# A helical minibinder for cytochrome b-c1 complex subunit 7

A tryptophan stands out among the nonpolar side chains of a helix near the N-terminus of cytochrome b-c1 complex subunit 7, the target of this 63-residue, two-helix minibinder. All structures and outcomes here are computed, with no measured affinities to back them.

Target sequence: MSKYVARVGPAVFSKLGKWAYNMSGFNQYGLYRDDCLYENEDVAEAVRRLPRKLYDERNYRILRALHLSMTKTILPKEQWTKYEEDIKYLEPYLNEVQKEREEREEWSKTH

Starting binder: SSPAEEAILEQIFNLGMALIEELVSEDDDGASDEEKEDFRRAGKDVVLEAVSLARKLFRILNQ

Modelled complex:
Amino acid sequence: MSKYVARVGPAVFSKLGKWAYNMSGFNQYGLYRDDCLYENEDVAEAVRRLPRKLYDERNYRILRALHLSMTKTILPKEQWTKYEEDIKYLEPYLNEVQKEREEREEWSKTH
Amino acid sequence: SSPAEEAILEQIFNLGMALIEELVSEDDDGASDEEKEDFRRAGKDVVLEAVSLARKLFRILNQ
């Protein structure tokens, strides 16, 4: 993090973050940020590890977004996901998967 | 991605870089030129992530 961001406070930088979230467009389709992560091997494995409830909810949000896209509509504004309420539900699982892969790769280099 | 999608992504980037300059100019704390440039670099990363996420949204919607 730059010294300028630390000195002038997170509030100014958070203004840019809120803008970025809203310009990405996924919130209008009811998606969380983590729904949009590119499904490489690590993300796909993290998704497989989700508790059933989170997995089913993710699938619902994605299918809803596809339906909205096919009909060329977006959600009513009150149903948009919000920057402050975005749930980073996949991060714990993705961090674990990435740590395991790195440990496996490091082992491999010496054997 | 399509030419239209790439144009949208480019517009997001341009608007984001313009917003960064607006935020830097609104700062009344007398930040040094070095401090302002650090903000620009950190802000550019945020804007690039927004572009990346918008591109990923296009992939989802084009399935």

Each candidate mutates the baseline, meaning the best design so far, and is compared with it. Mutations always refer to the binder.

## The middle of helix 1 and the loop

L19Y + D28P greatly improves predicted binding. Tyrosine at binder position 19 lies against target L16 and W19, as leucine does, while loop position 28 stays clear of the target before and after. The ring may cover the tryptophan better, or proline may stiffen the loop, but this candidate cannot separate the two. Both mutations enter the baseline.

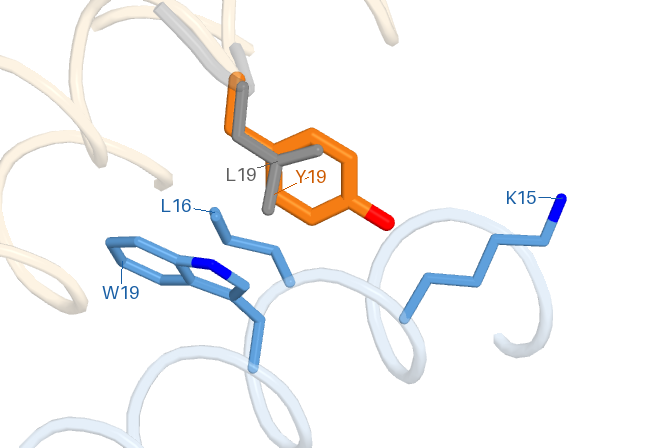
L19Y beside target K15, L16 and W19, with the old side chain gray, the new one orange and target residues blue. Dashes in these pictures mark polar contacts in a single prediction; the discussion ignores those that don't recur across predictions.

## The face of helix 2

With D38V + L57I, the binder is predicted to bind far more weakly, and the pair is dropped. In the baseline, binder D38 only grazes target K3, whereas binder L57 nestles against target G25, F26 and Y29. The candidate cannot be placed reliably on the target, so its contacts are unknown. Both new side chains branch close to the backbone, which may strain the helix or spoil the fit at 57.

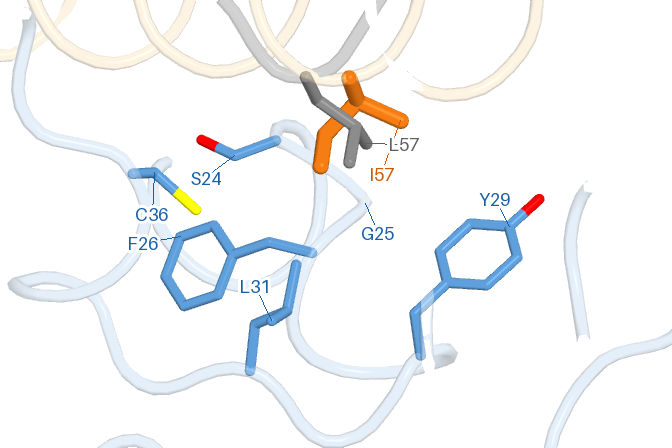
L57I among target G25, F26, Y29 and their neighbors.

L61Y is computed to be strongly unfavorable, so leucine stays. Near the binder's C-terminus, L61 touches target Y29 and S69 and forms a backbone hydrogen bond with the latter. Tyrosine also reaches target A65 and L66, but the hydrogen bond disappears and binder I60 leaves target C36. The longer, hydroxyl-tipped side chain may displace the helix end.

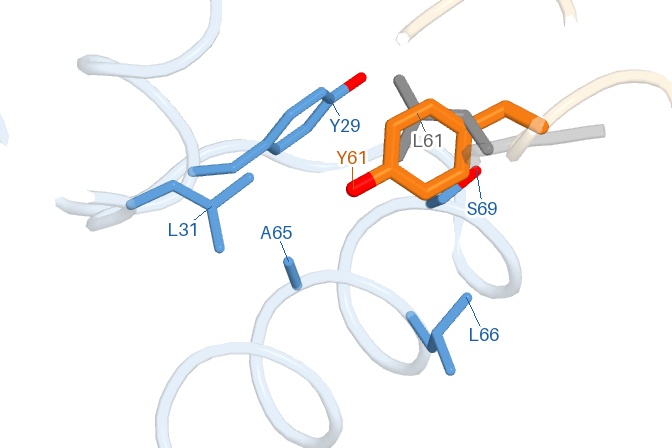
L61Y near target Y29, A65, L66 and S69.

V46Y sharply reduces predicted binding and is not kept. Valine, midway along helix 2, rests on target F13 and L16, and tyrosine extends to target G17. Binder D27 and D29 pick up target Y4 and R7, respectively, while binder L15 loses target W19 and binder E35 loses its salt bridge to R7. This rearrangement suggests that the ring is too large for the gap.

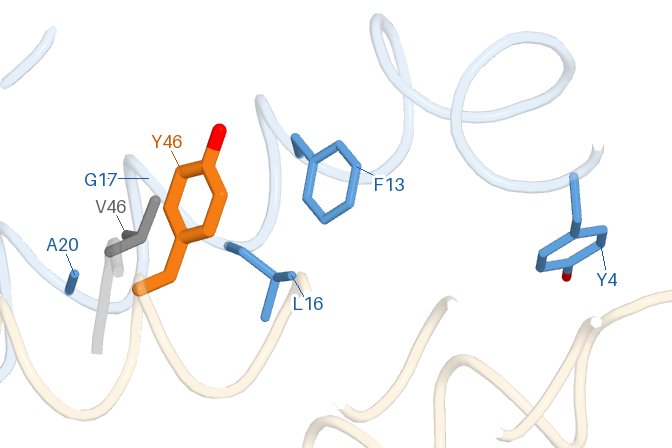
V46Y facing target F13, L16 and G17.

## Helix 1 and the start of helix 2

Y19F leaves predicted binding essentially unchanged. Phenylalanine meets target L16 and W19 just as tyrosine does, so the hydroxyl appears dispensable on this nonpolar patch. The baseline retains tyrosine.

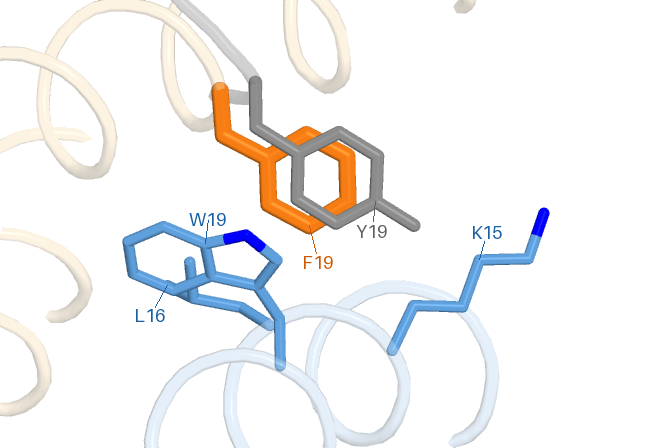
Y19F beside target K15, L16 and W19.

I12T + E35D is predicted to bind more weakly and is set aside. Binder I12 sits against target M23, whereas the smaller, more polar threonine only brushes target M23 and W19. Aspartate at 35 preserves the salt bridge to target R7 and adds contact with target Y4. Poorer coverage of the methionine is a plausible cause, though neither mutation is tested alone.

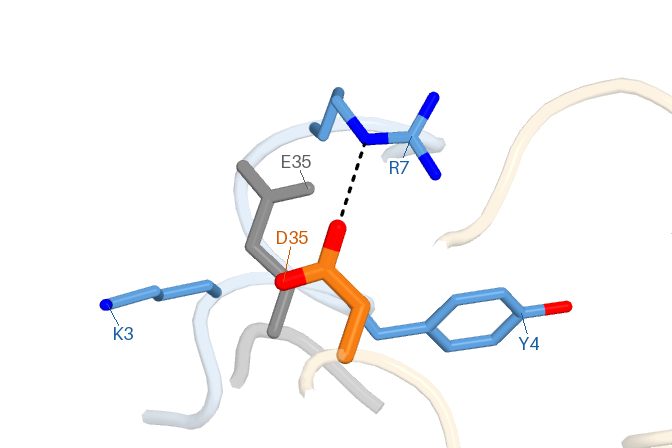
E35D near target K3, Y4 and R7.

## The far end of helix 2 and the loop region

R59H is computed to be favorable and joins the baseline. Neither arginine nor histidine makes a lasting contact with the target from this position late in helix 2. The mutation largely removes a positive charge, but the contacts do not explain the gain.

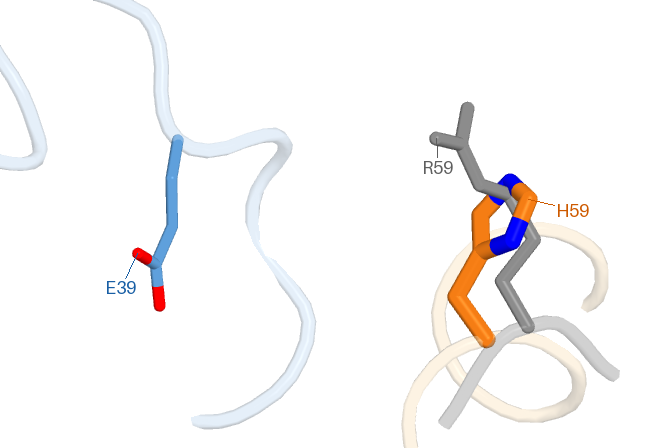
R59H shown with target E39.

Predicted binding improves with P28M + K56N, and both are carried forward. Unlike proline, methionine reaches from the loop to target V12. At 56, lysine touches target C36 and pairs with target E39; asparagine instead hydrogen-bonds to the C36 backbone and lies against target Y38. Binder L23 also gains target K15, and binder D27 gains target Y4 and V12. Either the added nonpolar contact or the short, directional hydrogen bond could account for the benefit.

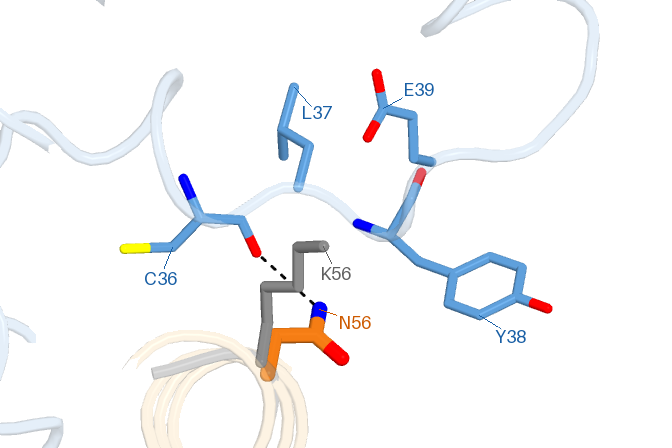
K56N beside target C36, L37, Y38 and E39.

D27F + L61F makes little difference to predicted binding and is not adopted. At the end of helix 1, phenylalanine 27 keeps the backbone hydrogen bond to target Y4 and the contact with V12, and leans on target K15 in place of a salt bridge. Phenylalanine 61 adds target L66 to leucine's partners Y29, A65 and S69. Binder M28 and I60 lose their contacts, so gains and losses may cancel. The result hints that tyrosine's difficulty at 61 involves its hydroxyl, although the backgrounds differ.

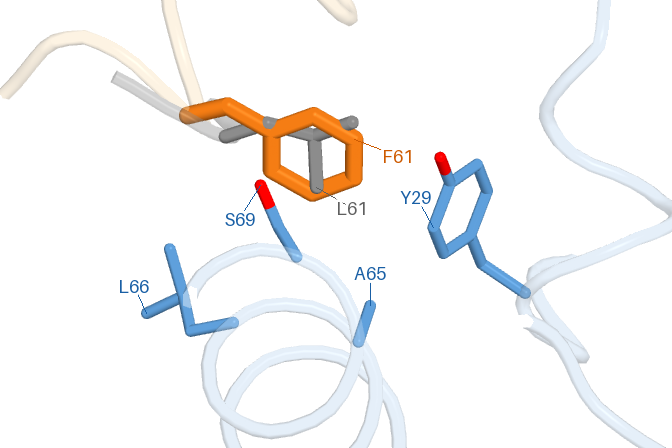
L61F near target Y29, A65, L66 and S69.

## Along the target's N-terminal helices

G30D + D38E is computed to be neutral, and the baseline stands. Glycine in the loop skims target Y4, while its replacement makes no consistent contact, and neither acid at 38 engages the target. Hydrogen bonds from binder D27 to target Y4 and from binder E35 to target S2 vanish, suggesting that these peripheral bonds contribute little.

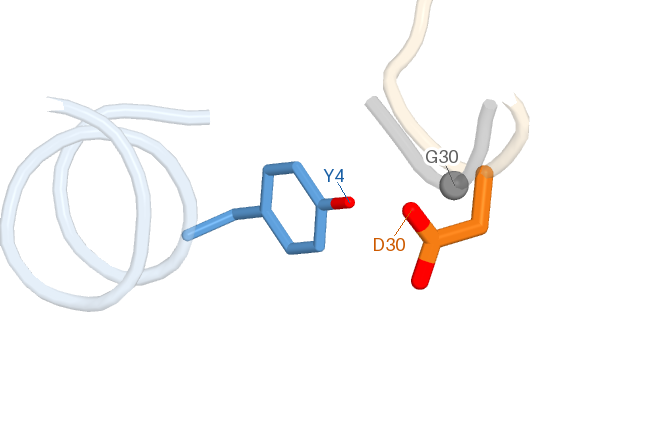
G30D shown with target Y4.

For D29M + A42Y, predicted binding is about the same, and neither is retained. Loop position 29 gives up a faint contact with target Y4. On helix 2, tyrosine 42 meets target F13 as alanine does, while binder V46 loses F13 and binder F39 gains target L16. The extra bulk seems merely to redistribute the packing.

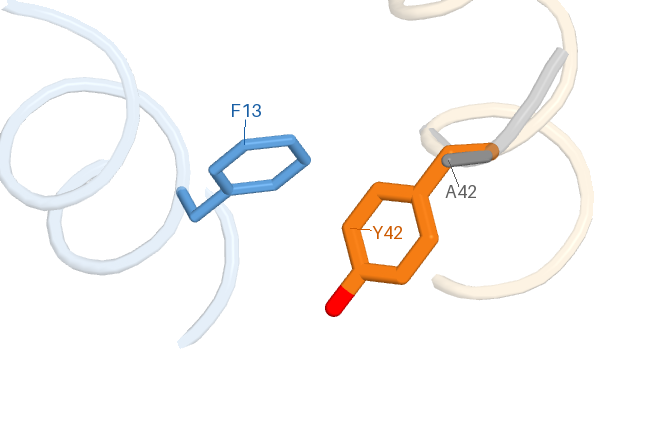
A42Y beside target F13.

Y19W + G43F is predicted to bind much more weakly and is discarded. The binder's new tryptophan keeps tyrosine's contacts with target L16 and W19. On helix 2, glycine 43 hardly reaches target F13 and L16, whereas phenylalanine presses on both and on V12. Binder I20 and L23 lose target L16, and L23 also loses target K15. Crowding around L16 probably lifts helix 1 away, but either ring could be responsible.

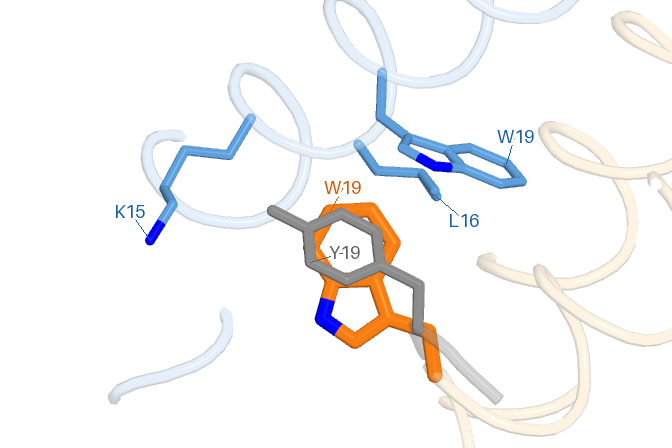
Binder mutation Y19W beside target K15, L16 and W19.

F39L has no appreciable effect on predicted binding, so phenylalanine remains. Early in helix 2, both side chains cover target V12 and F13, although binder M28 slips off V12 in this candidate. The patch appears to accept a sizeable nonpolar residue with or without a ring.

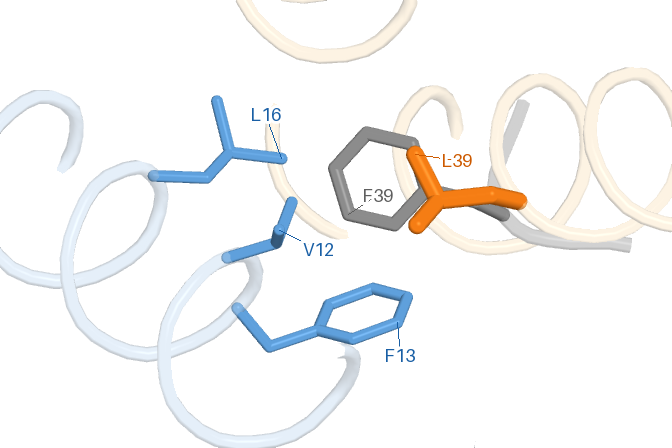
F39L facing target V12, F13 and L16.

Predicted binding is unchanged by D29T, which is left out. Aspartate and threonine each make only glancing contact with target Y4, so charge at this loop position seems unimportant. A distant backbone hydrogen bond from binder L61 to target S69 appears without evident benefit.

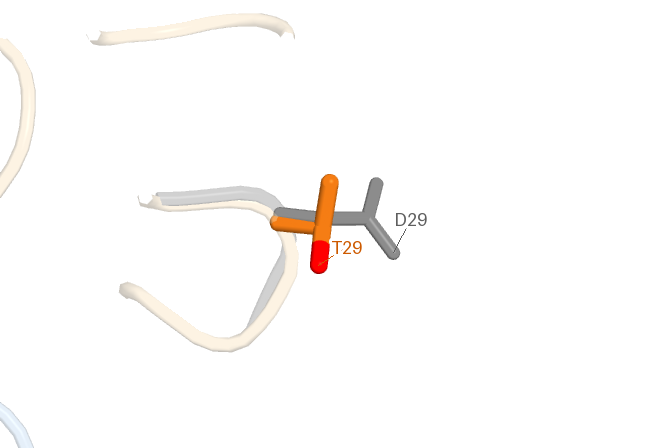
D29T, with no target residue close enough to be drawn.

## The rim near target C36 and Y38

D38E + H59R is predicted to bind about as tightly as the baseline, which stays in place. Position 38 remains out of contact, while arginine 59 reaches target Y38, as histidine does not. Restoring arginine has no apparent cost here, so histidine's earlier advantage may depend on the surrounding sequence.

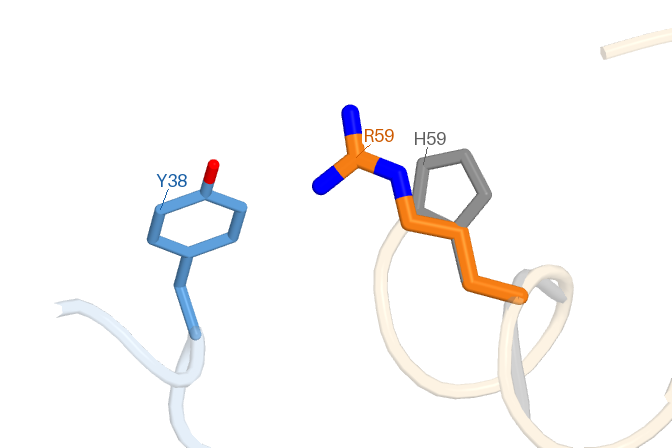
H59R beside target Y38.

G30D + I60L leaves computed binding level and is not taken up. Aspartate 30 now settles against target Y4, which glycine only skims. Isoleucine 60 rests on target C36, whereas leucine lightly touches target L31, D35, I62 and L66. Both positions may be tolerant, or their effects may offset each other.

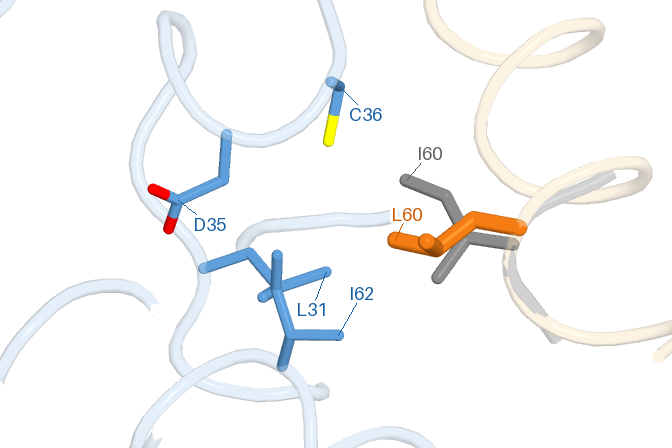
I60L among target L31, D35, C36 and I62.

## The whole interface

The best design comes from the P28M + K56N candidate. Relative to the start it carries L19Y + D28M + K56N + R59H, and it is predicted to bind far more tightly, with a confidently modelled interface.

Final binder: SSPAEEAILEQIFNLGMAYIEELVSEDMDGASDEEKEDFRRAGKDVVLEAVSLARNLFHILNQ

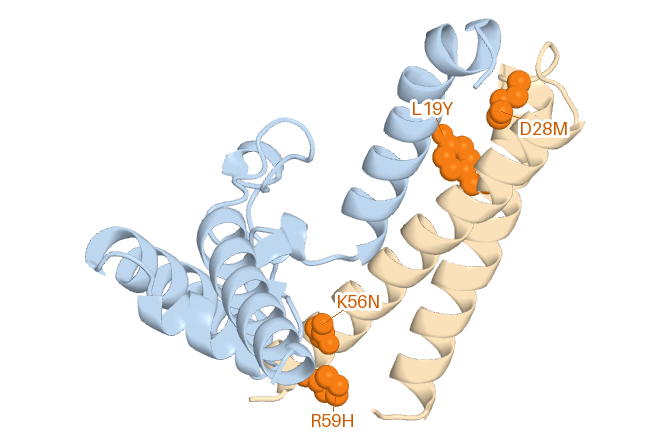
The final complex, with the target pale blue, the binder pale orange and side chains that differ from the start as orange spheres.

The predictions favor a long, closely fitted nonpolar face. On helix 1, this means tyrosine or phenylalanine at 19 against target L16 and W19, supported by binder L15, I20 and L23, and probably isoleucine at 12 over target M23. On helix 2, it means phenylalanine or leucine at 39 and compact valine at 46 against target F13, with leucines at 57 and 61 around target Y29.

At the edges, the favored design pairs binder E49 with target R33. It also has asparagine 56 bonded to the target C36 backbone and methionine 28 on target V12, a benefit seen only jointly. Histidine at 59 helps in one background, while binder positions 29, 30 and 42 appear permissive.

The predictions argue against tyrosine at 46 or 61, and against the combinations Y19W + G43F, D38V + L57I and, less strongly, I12T + E35D. On this surface, a larger side chain that touches more of the target often costs other binder residues their contacts.